# Mutating a nanobody against a PilZ domain-containing protein

The target was a PilZ domain-containing protein from Arhodomonas aquaeolei.

Target sequence, possibly a single domain: MRDARRRPRDVVGQFFPIHHRETGALVGYLTDVSVDGGMLEAHEPLDSGEVYPLELVLETPVDGTDRIAFDARCVWAHKERNAVFHRVGFELVSEDDTVRRQLRAVAERFRLDP

Starting nanobody, numbered sequentially along the chain: DVQLVESGGGLVQPGGSLRLSCAASESIPSRVPLAWYRQGPGEQRELVAVIIEGDPPLYADSVKGRFTISRDNAKNMVYLLMSNLRPEDTAVYYCNRFWRGPWGQGTQVTVSS

Predicted structure:
Amino acid sequence: MRDARRRPRDVVGQFFPIHHRETGALVGYLTDVSVDGGMLEAHEPLDSGEVYPLELVLETPVDGTDRIAFDARCVWAHKERNAVFHRVGFELVSEDDTVRRQLRAVAERFRLDP
Amino acid sequence: DVQLVESGGGLVQPGGSLRLSCAASESIPSRVPLAWYRQGPGEQRELVAVIIEGDPPLYADSVKGRFTISRDNAKNMVYLLMSNLRPEDTAVYYCNRFWRGPWGQGTQVTVSS
Repeated sequence: MRDARRRPRDVVGQFFPIHHRETGALVGYLTDVSVDGGMLEAHEPLDSGEVYPLELVLETPVDGTDRIAFDARCVWAHKERNAVFHRVGFELVSEDDTVRRQLRAVAERFRLDP
Repeated sequence: DVQLVESGGGLVQPGGSLRLSCAASESIPSRVPLAWYRQGPGEQRELVAVIIEGDPPLYADSVKGRFTISRDNAKNMVYLLMSNLRPEDTAVYYCNRFWRGPWGQGTQVTVSS
């Protein structure tokens, strides 16, 4: 039995930084991807309900893409006492299936499934 | 795969200091985050500190102001300087890349009077 939120994949040599597209600031790191959303770890809290213009930057392209721009609504944010990062659950805001396919390809390639 | 070997642990009195070292078997790109974790008796492994190129290091709240993570890319080393140690800091300490790979054996830190 495993807490589904307890650990990312054991894929070595790749990490998944997420930046705010407008400011360029590092927001956090992608940890899980699902059909309509995902989870990331952020060093500052995000506000529940707010939509953020984000961009995932890949070191190694997946299916010919190395940057995936997406809009995400923060659904929940939680930081356990003494944790370094806030855990943030988000949902994708776009109706564009291209973003969903791109993120799914990343998740399958690097085993980021929930 | 890259091996990371921890050292520098030991027995220390409350209020004391230790410097932990982590030697990587090969160069790790500077932009790959490196981290220290710890696992106390009966507890899950927890992230203590992470060093990220271009940003200030991040720390668990319980160690802010007392612990300092640093990195020497030329020597393939990561360090954790621990000061003002408390009994609650007793744990096995591990270093790793932020998104994990194989864990080393760790180095034991015991804070006891």

Every structure and effect below was computed, and none was confirmed by experiment.

## Round 1: position 98

Once F to L at position 98 was in the sequence, predicted affinity was higher. In the binder's CDR3, phenylalanine had rested against target Y29 and F85. Leucine kept both and also reached target F15, while the binder's W99 picked up F85. A smaller, flexible hydrophobe may have fitted among these aromatic rings more easily than another ring did. This variant became the parent.

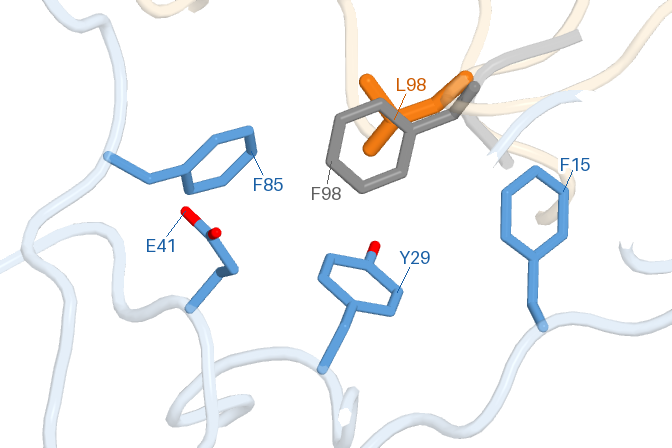
F to L at position 98 near target F15, Y29, E41 and F85, with the old side chain gray, the new one orange and target residues blue. The close-ups each come from a single predicted structure, whose polar contacts are dashed; some don't hold up in repeat predictions, and the text doesn't count them.

## Round 2: position 100

With R to Y at position 100 applied, modelled binding stayed about the same. The CDR3 arginine had lain along target G13, Q14 and F15, whereas tyrosine met only G13. Shedding those contacts had no clear cost, suggesting that they contributed little. The parent stayed.

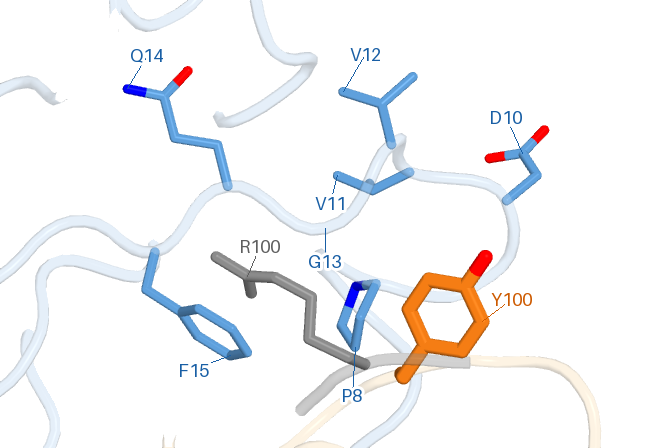
R to Y at position 100, beside the target stretch from D10 to F15.

## Round 3: position 55

When D to P at position 55 was introduced, the complex was predicted to be tighter. The CDR2 aspartate had only grazed target L26, but proline nestled against both L26 and H43. Its compact, nonpolar ring probably suited a leucine neighbor better than a carboxylate did, and it may also have stiffened the loop. The mutation was carried forward.

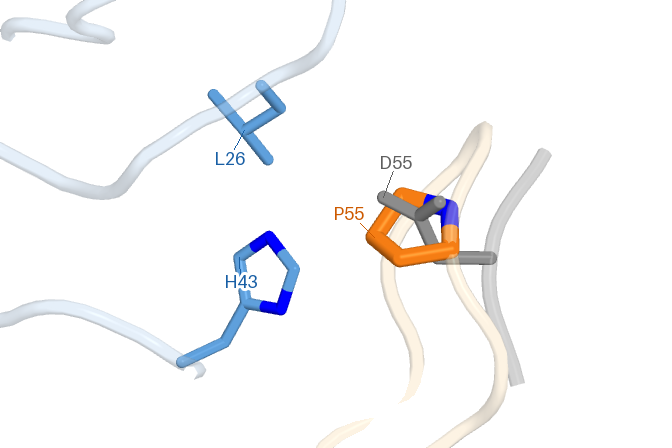
D to P at position 55, with target L26 and H43.

## Round 4: positions 97 and 101

Against the parent, the variant with R to K at position 97 and G to S at position 101 ranked about equally for predicted binding. Both sat in CDR3. Lysine leaned on target F15, which arginine had only skimmed, and serine brushed target D10 and V11 where glycine had brushed D10. These looked like peripheral adjustments, and neither was kept.

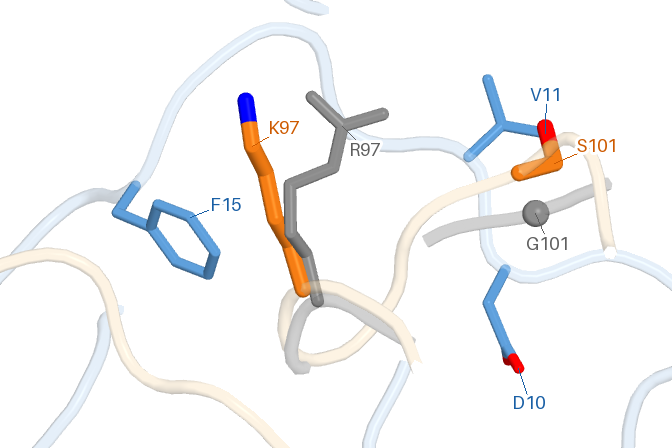
R to K at position 97 and G to S at position 101, with target D10, V11 and F15.

## Round 5: position 97

For R to K at position 97 alone, expected binding was essentially unchanged. This time lysine, like arginine, stayed at the fringe of target F15, and the binder's P55 lost its contact with target L26. The swap preserved the positive charge and seemed to offer the target nothing new, so the parent remained.

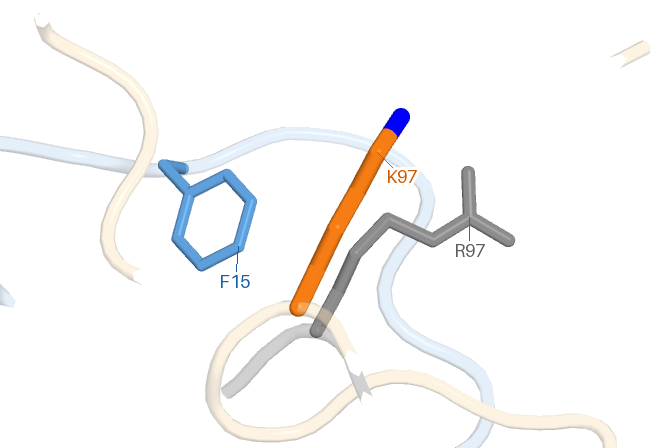
R to K at position 97, next to target F15.

## Round 6: positions 52 and 99

The computed effect of I to V at position 52 together with W to F at position 99 was favorable. In CDR2, isoleucine had hovered near target L26 and Y29, while valine settled onto L26. In CDR3, phenylalanine kept tryptophan's contacts with target Y29 and E41 but gave up F85.

Elsewhere, the binder's L98 gained target Y29, its L98 and R100 both left target F15, and its K64 no longer sat close to the like-charged target K79. Smaller hydrophobes may have let the surfaces seat better, though neither mutation could be credited alone. Both entered the parent.

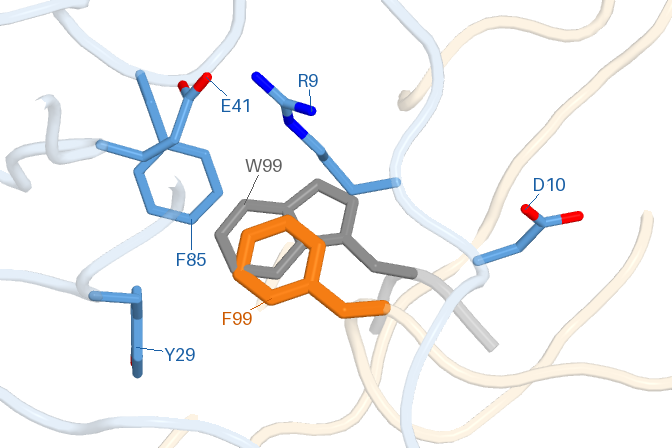
W to F at position 99, with target Y29, E41 and F85 among the residues drawn.

## Round 7: positions 33 and 98

Once P to I at position 33 and L to G at position 98 were in place, predicted affinity was lower. The CDR1 proline had touched target F15 and Y29, but isoleucine held only Y29. Glycine, having no side chain, gave up leucine's hold on target Y29 and F85 and merely skirted G13, Q14 and F15. The binder's F99 also lost target E41, though its V50 gained V84. Thinner coverage of the aromatic patch was a plausible cause, with either mutation possibly responsible. Both were dropped.

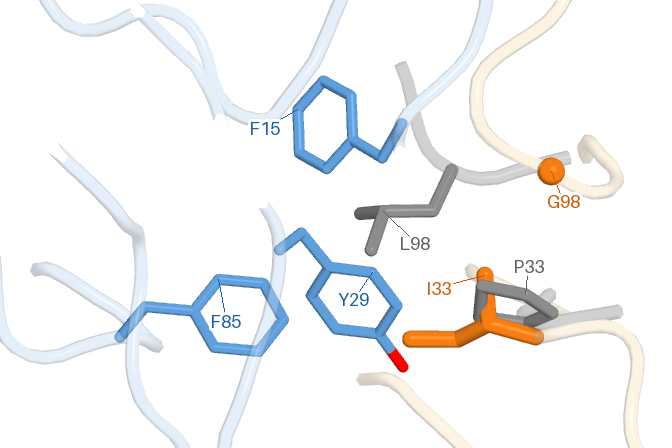
P to I at position 33 and L to G at position 98, with target F15, Y29 and F85.

## Round 8: position 99

With F to V at position 99 applied, modelled binding held roughly steady. Phenylalanine had pressed against target Y29 and E41, whereas valine made only glancing contact with target R9, V11, V12 and G13. The contacts did not explain this tolerance, but a ring here appeared dispensable. The parent kept F99.

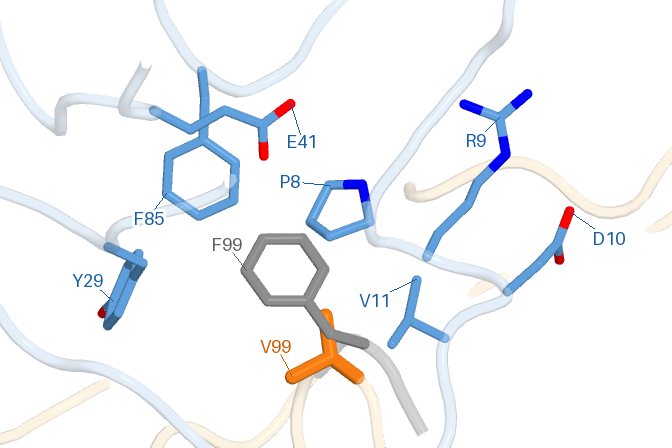
F to V at position 99, with target P8 to V11, Y29, E41 and F85.

## Round 9: position 55

When P to Y at position 55 was introduced, the predicted complex was weaker. Tyrosine retained proline's contacts with target L26 and H43 and added a hydrogen bond to the L26 backbone. The binder's F99 gained target F85 and its R100 gained F15, while its V32 lost F15. The extra contacts did not pay off, perhaps because proline's compactness or backbone restraint mattered more. Proline stayed.

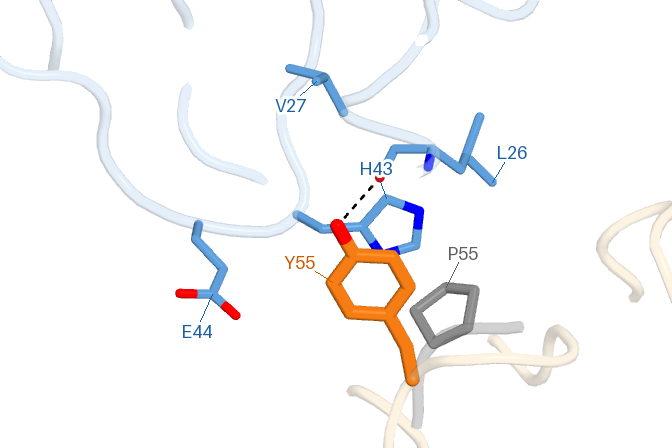
P to Y at position 55, with target L26, V27, H43 and E44.

## Round 10: positions 31 and 98

The variant with R to W at position 31 and L to Y at position 98 ranked below the parent for predicted binding. In CDR1, tryptophan remained as marginal to target F15 as arginine had been. Tyrosine kept target F85 and hydrogen-bonded to E41, but lost leucine's contact with Y29. The binder's K64 also came close to target K79 again. Trading nonpolar contact for a hydrogen bond may have been a poor bargain, although the mutations were not separated. Neither was kept.

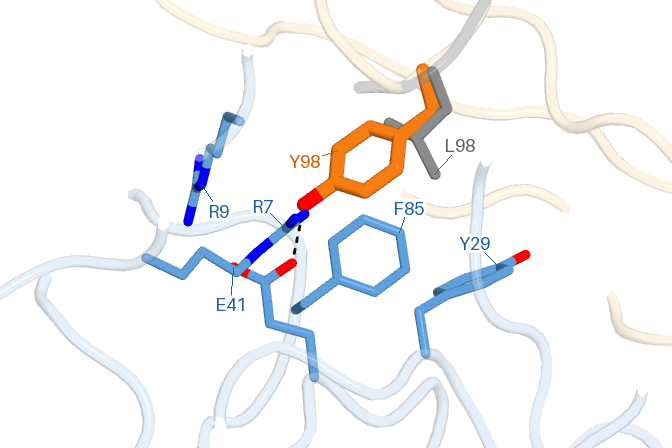
L to Y at position 98, with target R7, R9, Y29, E41 and F85.

## Round 11: positions 31 and 50

For R to W at position 31 combined with V to L at position 50, expected binding deteriorated sharply. Tryptophan found no stable partner, losing even arginine's faint contact with target F15. In CDR2, leucine sat against target F85 just as valine had. The contacts did not account for so large a drop. The longer leucine might have crowded F85, but W31 had appeared in both this setback and the previous one and could not be cleared. The parent stayed.

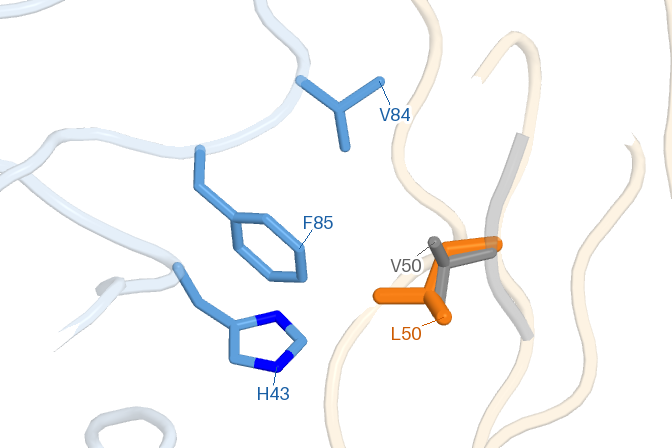
V to L at position 50, with target H43, V84 and F85.

## Round 12: positions 33 and 101

The computed effect of P to D at position 33 with G to S at position 101 was strongly unfavorable. The binder shifted on the target. Where proline had covered target F15 and Y29, aspartate lay against L26 and H43 and hydrogen-bonded to Y29 and H43. Serine lacked even glycine's light touch on target D10.

The binder's R31 gained target G24 and its V50 gained V84, but its V32 lost F15, its L47 lost F85, and its E46 lost a hydrogen bond to N82. Since S101 had been tolerated in round 4, a charge introduced at the aromatic patch was the likelier culprit. Both mutations were discarded.

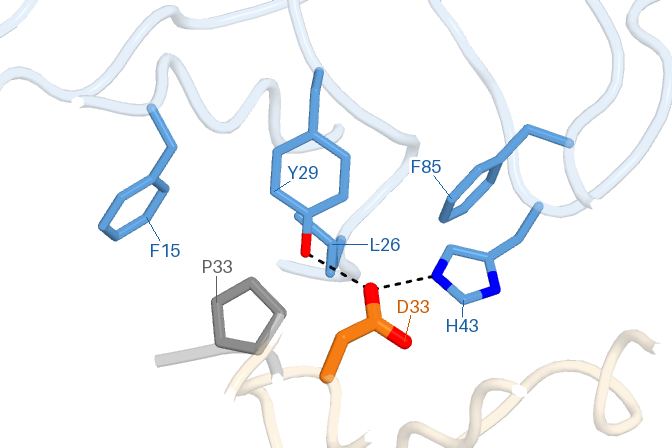
P to D at position 33, with target F15, L26, Y29, H43 and F85.

## Round 13: positions 33 and 50

Once P to N at position 33 and V to I at position 50 were in the sequence, predicted affinity was far lower. No reliable binding arrangement emerged, so new contacts could not be read. In the parent, proline had covered target F15 and Y29, and valine had met F85. Added polarity at the first site or added bulk at the second could have disturbed that fit. The parent was retained.

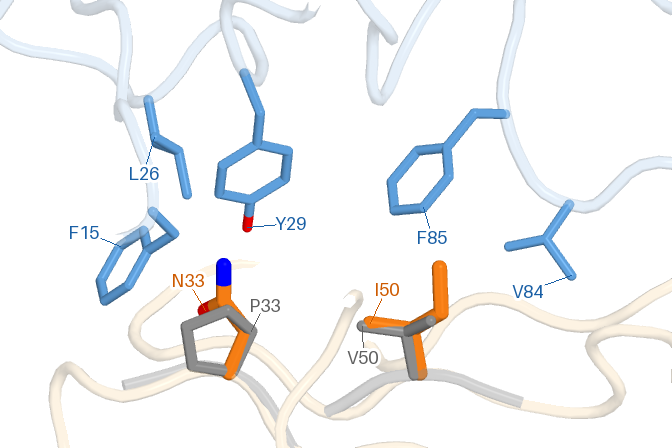
P to N at position 33 and V to I at position 50, laid onto the parent's pose, with target F15, L26, Y29, V84 and F85.

## Round 14: positions 58 and 100

With L to A at position 58 and R to Y at position 100 applied, modelled binding strengthened. The CDR2 leucine had contacted target H43, V84 and F85, while alanine only grazed V84. Tyrosine lay against target G13, replacing arginine's hydrogen bond to the G13 backbone and its salt bridge with target E59.

Contacts alone did not explain the gain. Y100 had been neutral in round 2, hinting that less bulk at 58 helped, but that was on a different parent. Both mutations were carried forward.

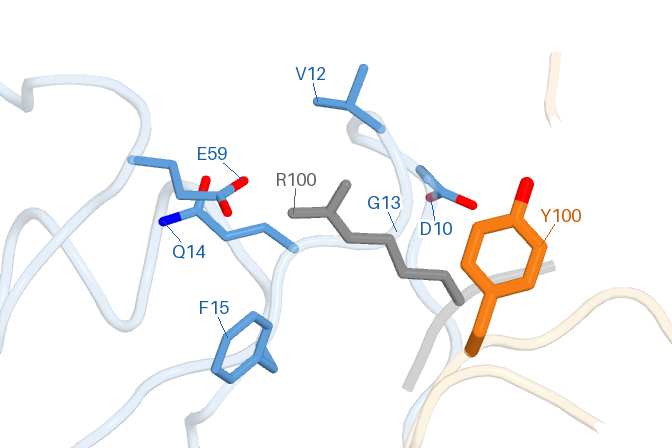
R to Y at position 100, with target D10, V12 to F15 and E59.

## Round 15: positions 55 and 58

When P to L at position 55 and A to L at position 58 were introduced, the predicted complex was much weaker. The binder's L55 kept target H43 but lost L26, as did its V52. The restored L58 again reached target H43, V84 and F85, and the binder's F99 gained F85. Two larger side chains around H43 may have levered CDR2 away from L26, though their shares were unknown. The parent stayed.

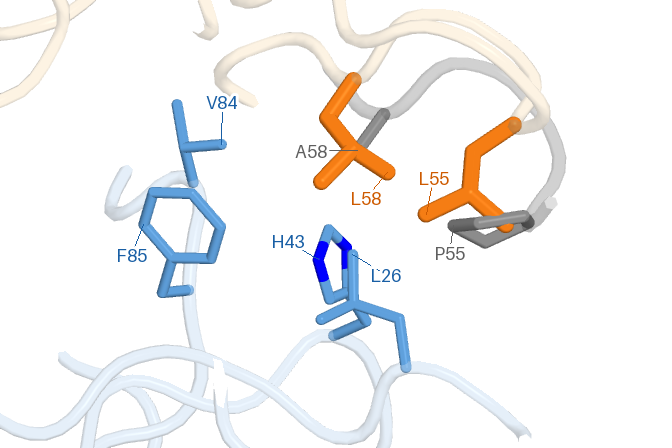
P to L at position 55 and A to L at position 58, with target L26, H43, V84 and F85.

## Round 16: position 98

Compared with the parent, L to F at position 98 ranked lower for predicted binding. Both side chains met target Y29 and F85, and the binder's F99 even gained target F15. This reversal agreed with round 1 and suggested that leucine's shape mattered more than which neighbors it touched. Leucine was kept.

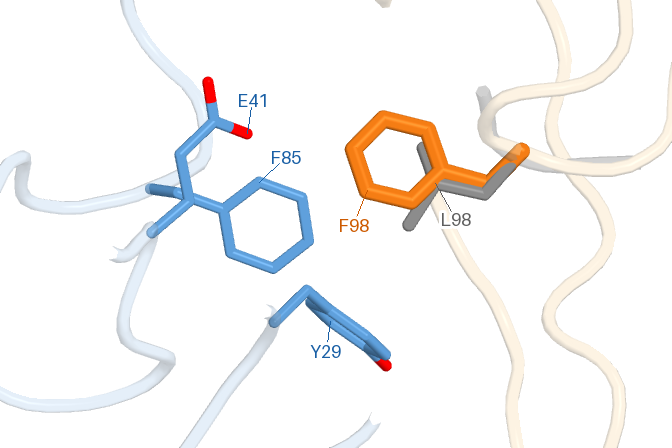
L to F at position 98, with target Y29, E41 and F85.

## Round 17: positions 52 and 55

For V to S at position 52 with P to R at position 55, expected binding deteriorated. Serine exchanged valine's contact with target L26 for a hydrogen bond to Y29. Arginine kept target L26 and H43, hydrogen-bonded to the L26 backbone and to H43, and formed a salt bridge with E44. The binder's F99 gained target F85. Polar groups must shed water to pair up, and these bonds may not have repaid that cost or the loss of proline. Neither mutation was kept.

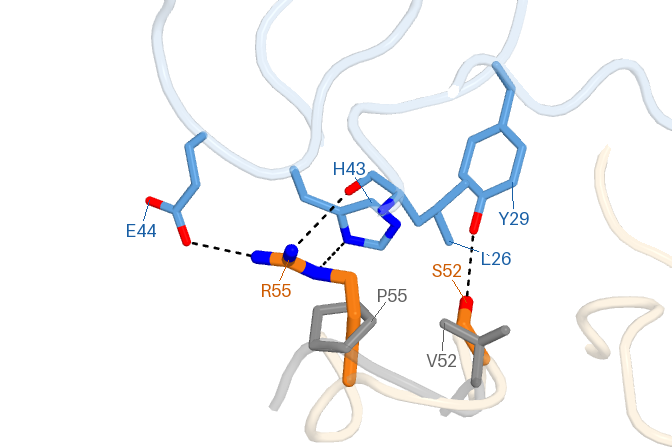
V to S at position 52 and P to R at position 55, with target L26, Y29, H43 and E44.

## What the target wanted

The best design came from round 14 and carried V52, P55, A58, L98, F99 and Y100 as its changes. Its predicted binding was far better than the start's, with a confidently modelled interface.

Final sequence: DVQLVESGGGLVQPGGSLRLSCAASESIPSRVPLAWYRQGPGEQRELVAVIVEGPPPAYADSVKGRFTISRDNAKNMVYLLMSNLRPEDTAVYYCNRLFYGPWGQGTQVTVSS

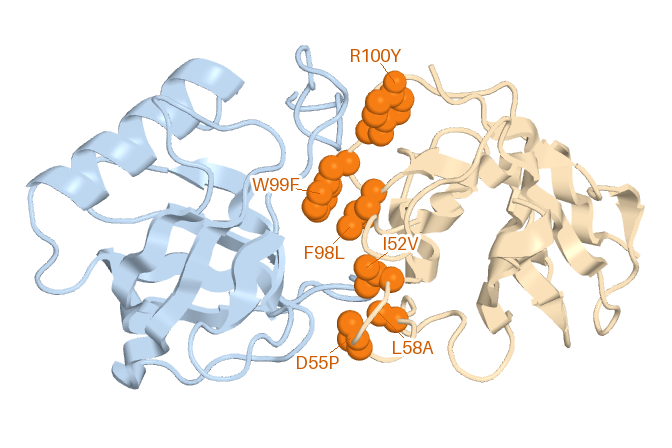
The whole final complex, with the target pale blue, the binder pale orange and side chains that differ from the start as orange spheres.

The predictions favored modestly sized nonpolar side chains over the target's aromatic patch, formed by Y29 on a strand and F15 and F85 in loops. The binder's V32 and P33 covered F15, its P33 and L98 met Y29, and its L47, V50 and L98 met F85. Leucine at 98 and proline at 55 had the clearest support, with the binder's P55 and V52 lying against target L26. Alanine at 58 was favored only as part of a pair.

The binder's framework supplied the polar anchors, with D61 forming a salt bridge to target K79 and D61 and S62 hydrogen-bonding to target N82. These were never mutated. Binder positions 97, 99, 100 and 101 tolerated some substitution.

The predictions argued against an aromatic ring at 98 and against replacing P55. Less certainly, because the mutations came in pairs, they disfavored replacing P33, enlarging V50, or placing tryptophan at 31 or serine at 52. Extra hydrogen bonds repeatedly failed to improve predicted binding, which favored a compact nonpolar fit instead.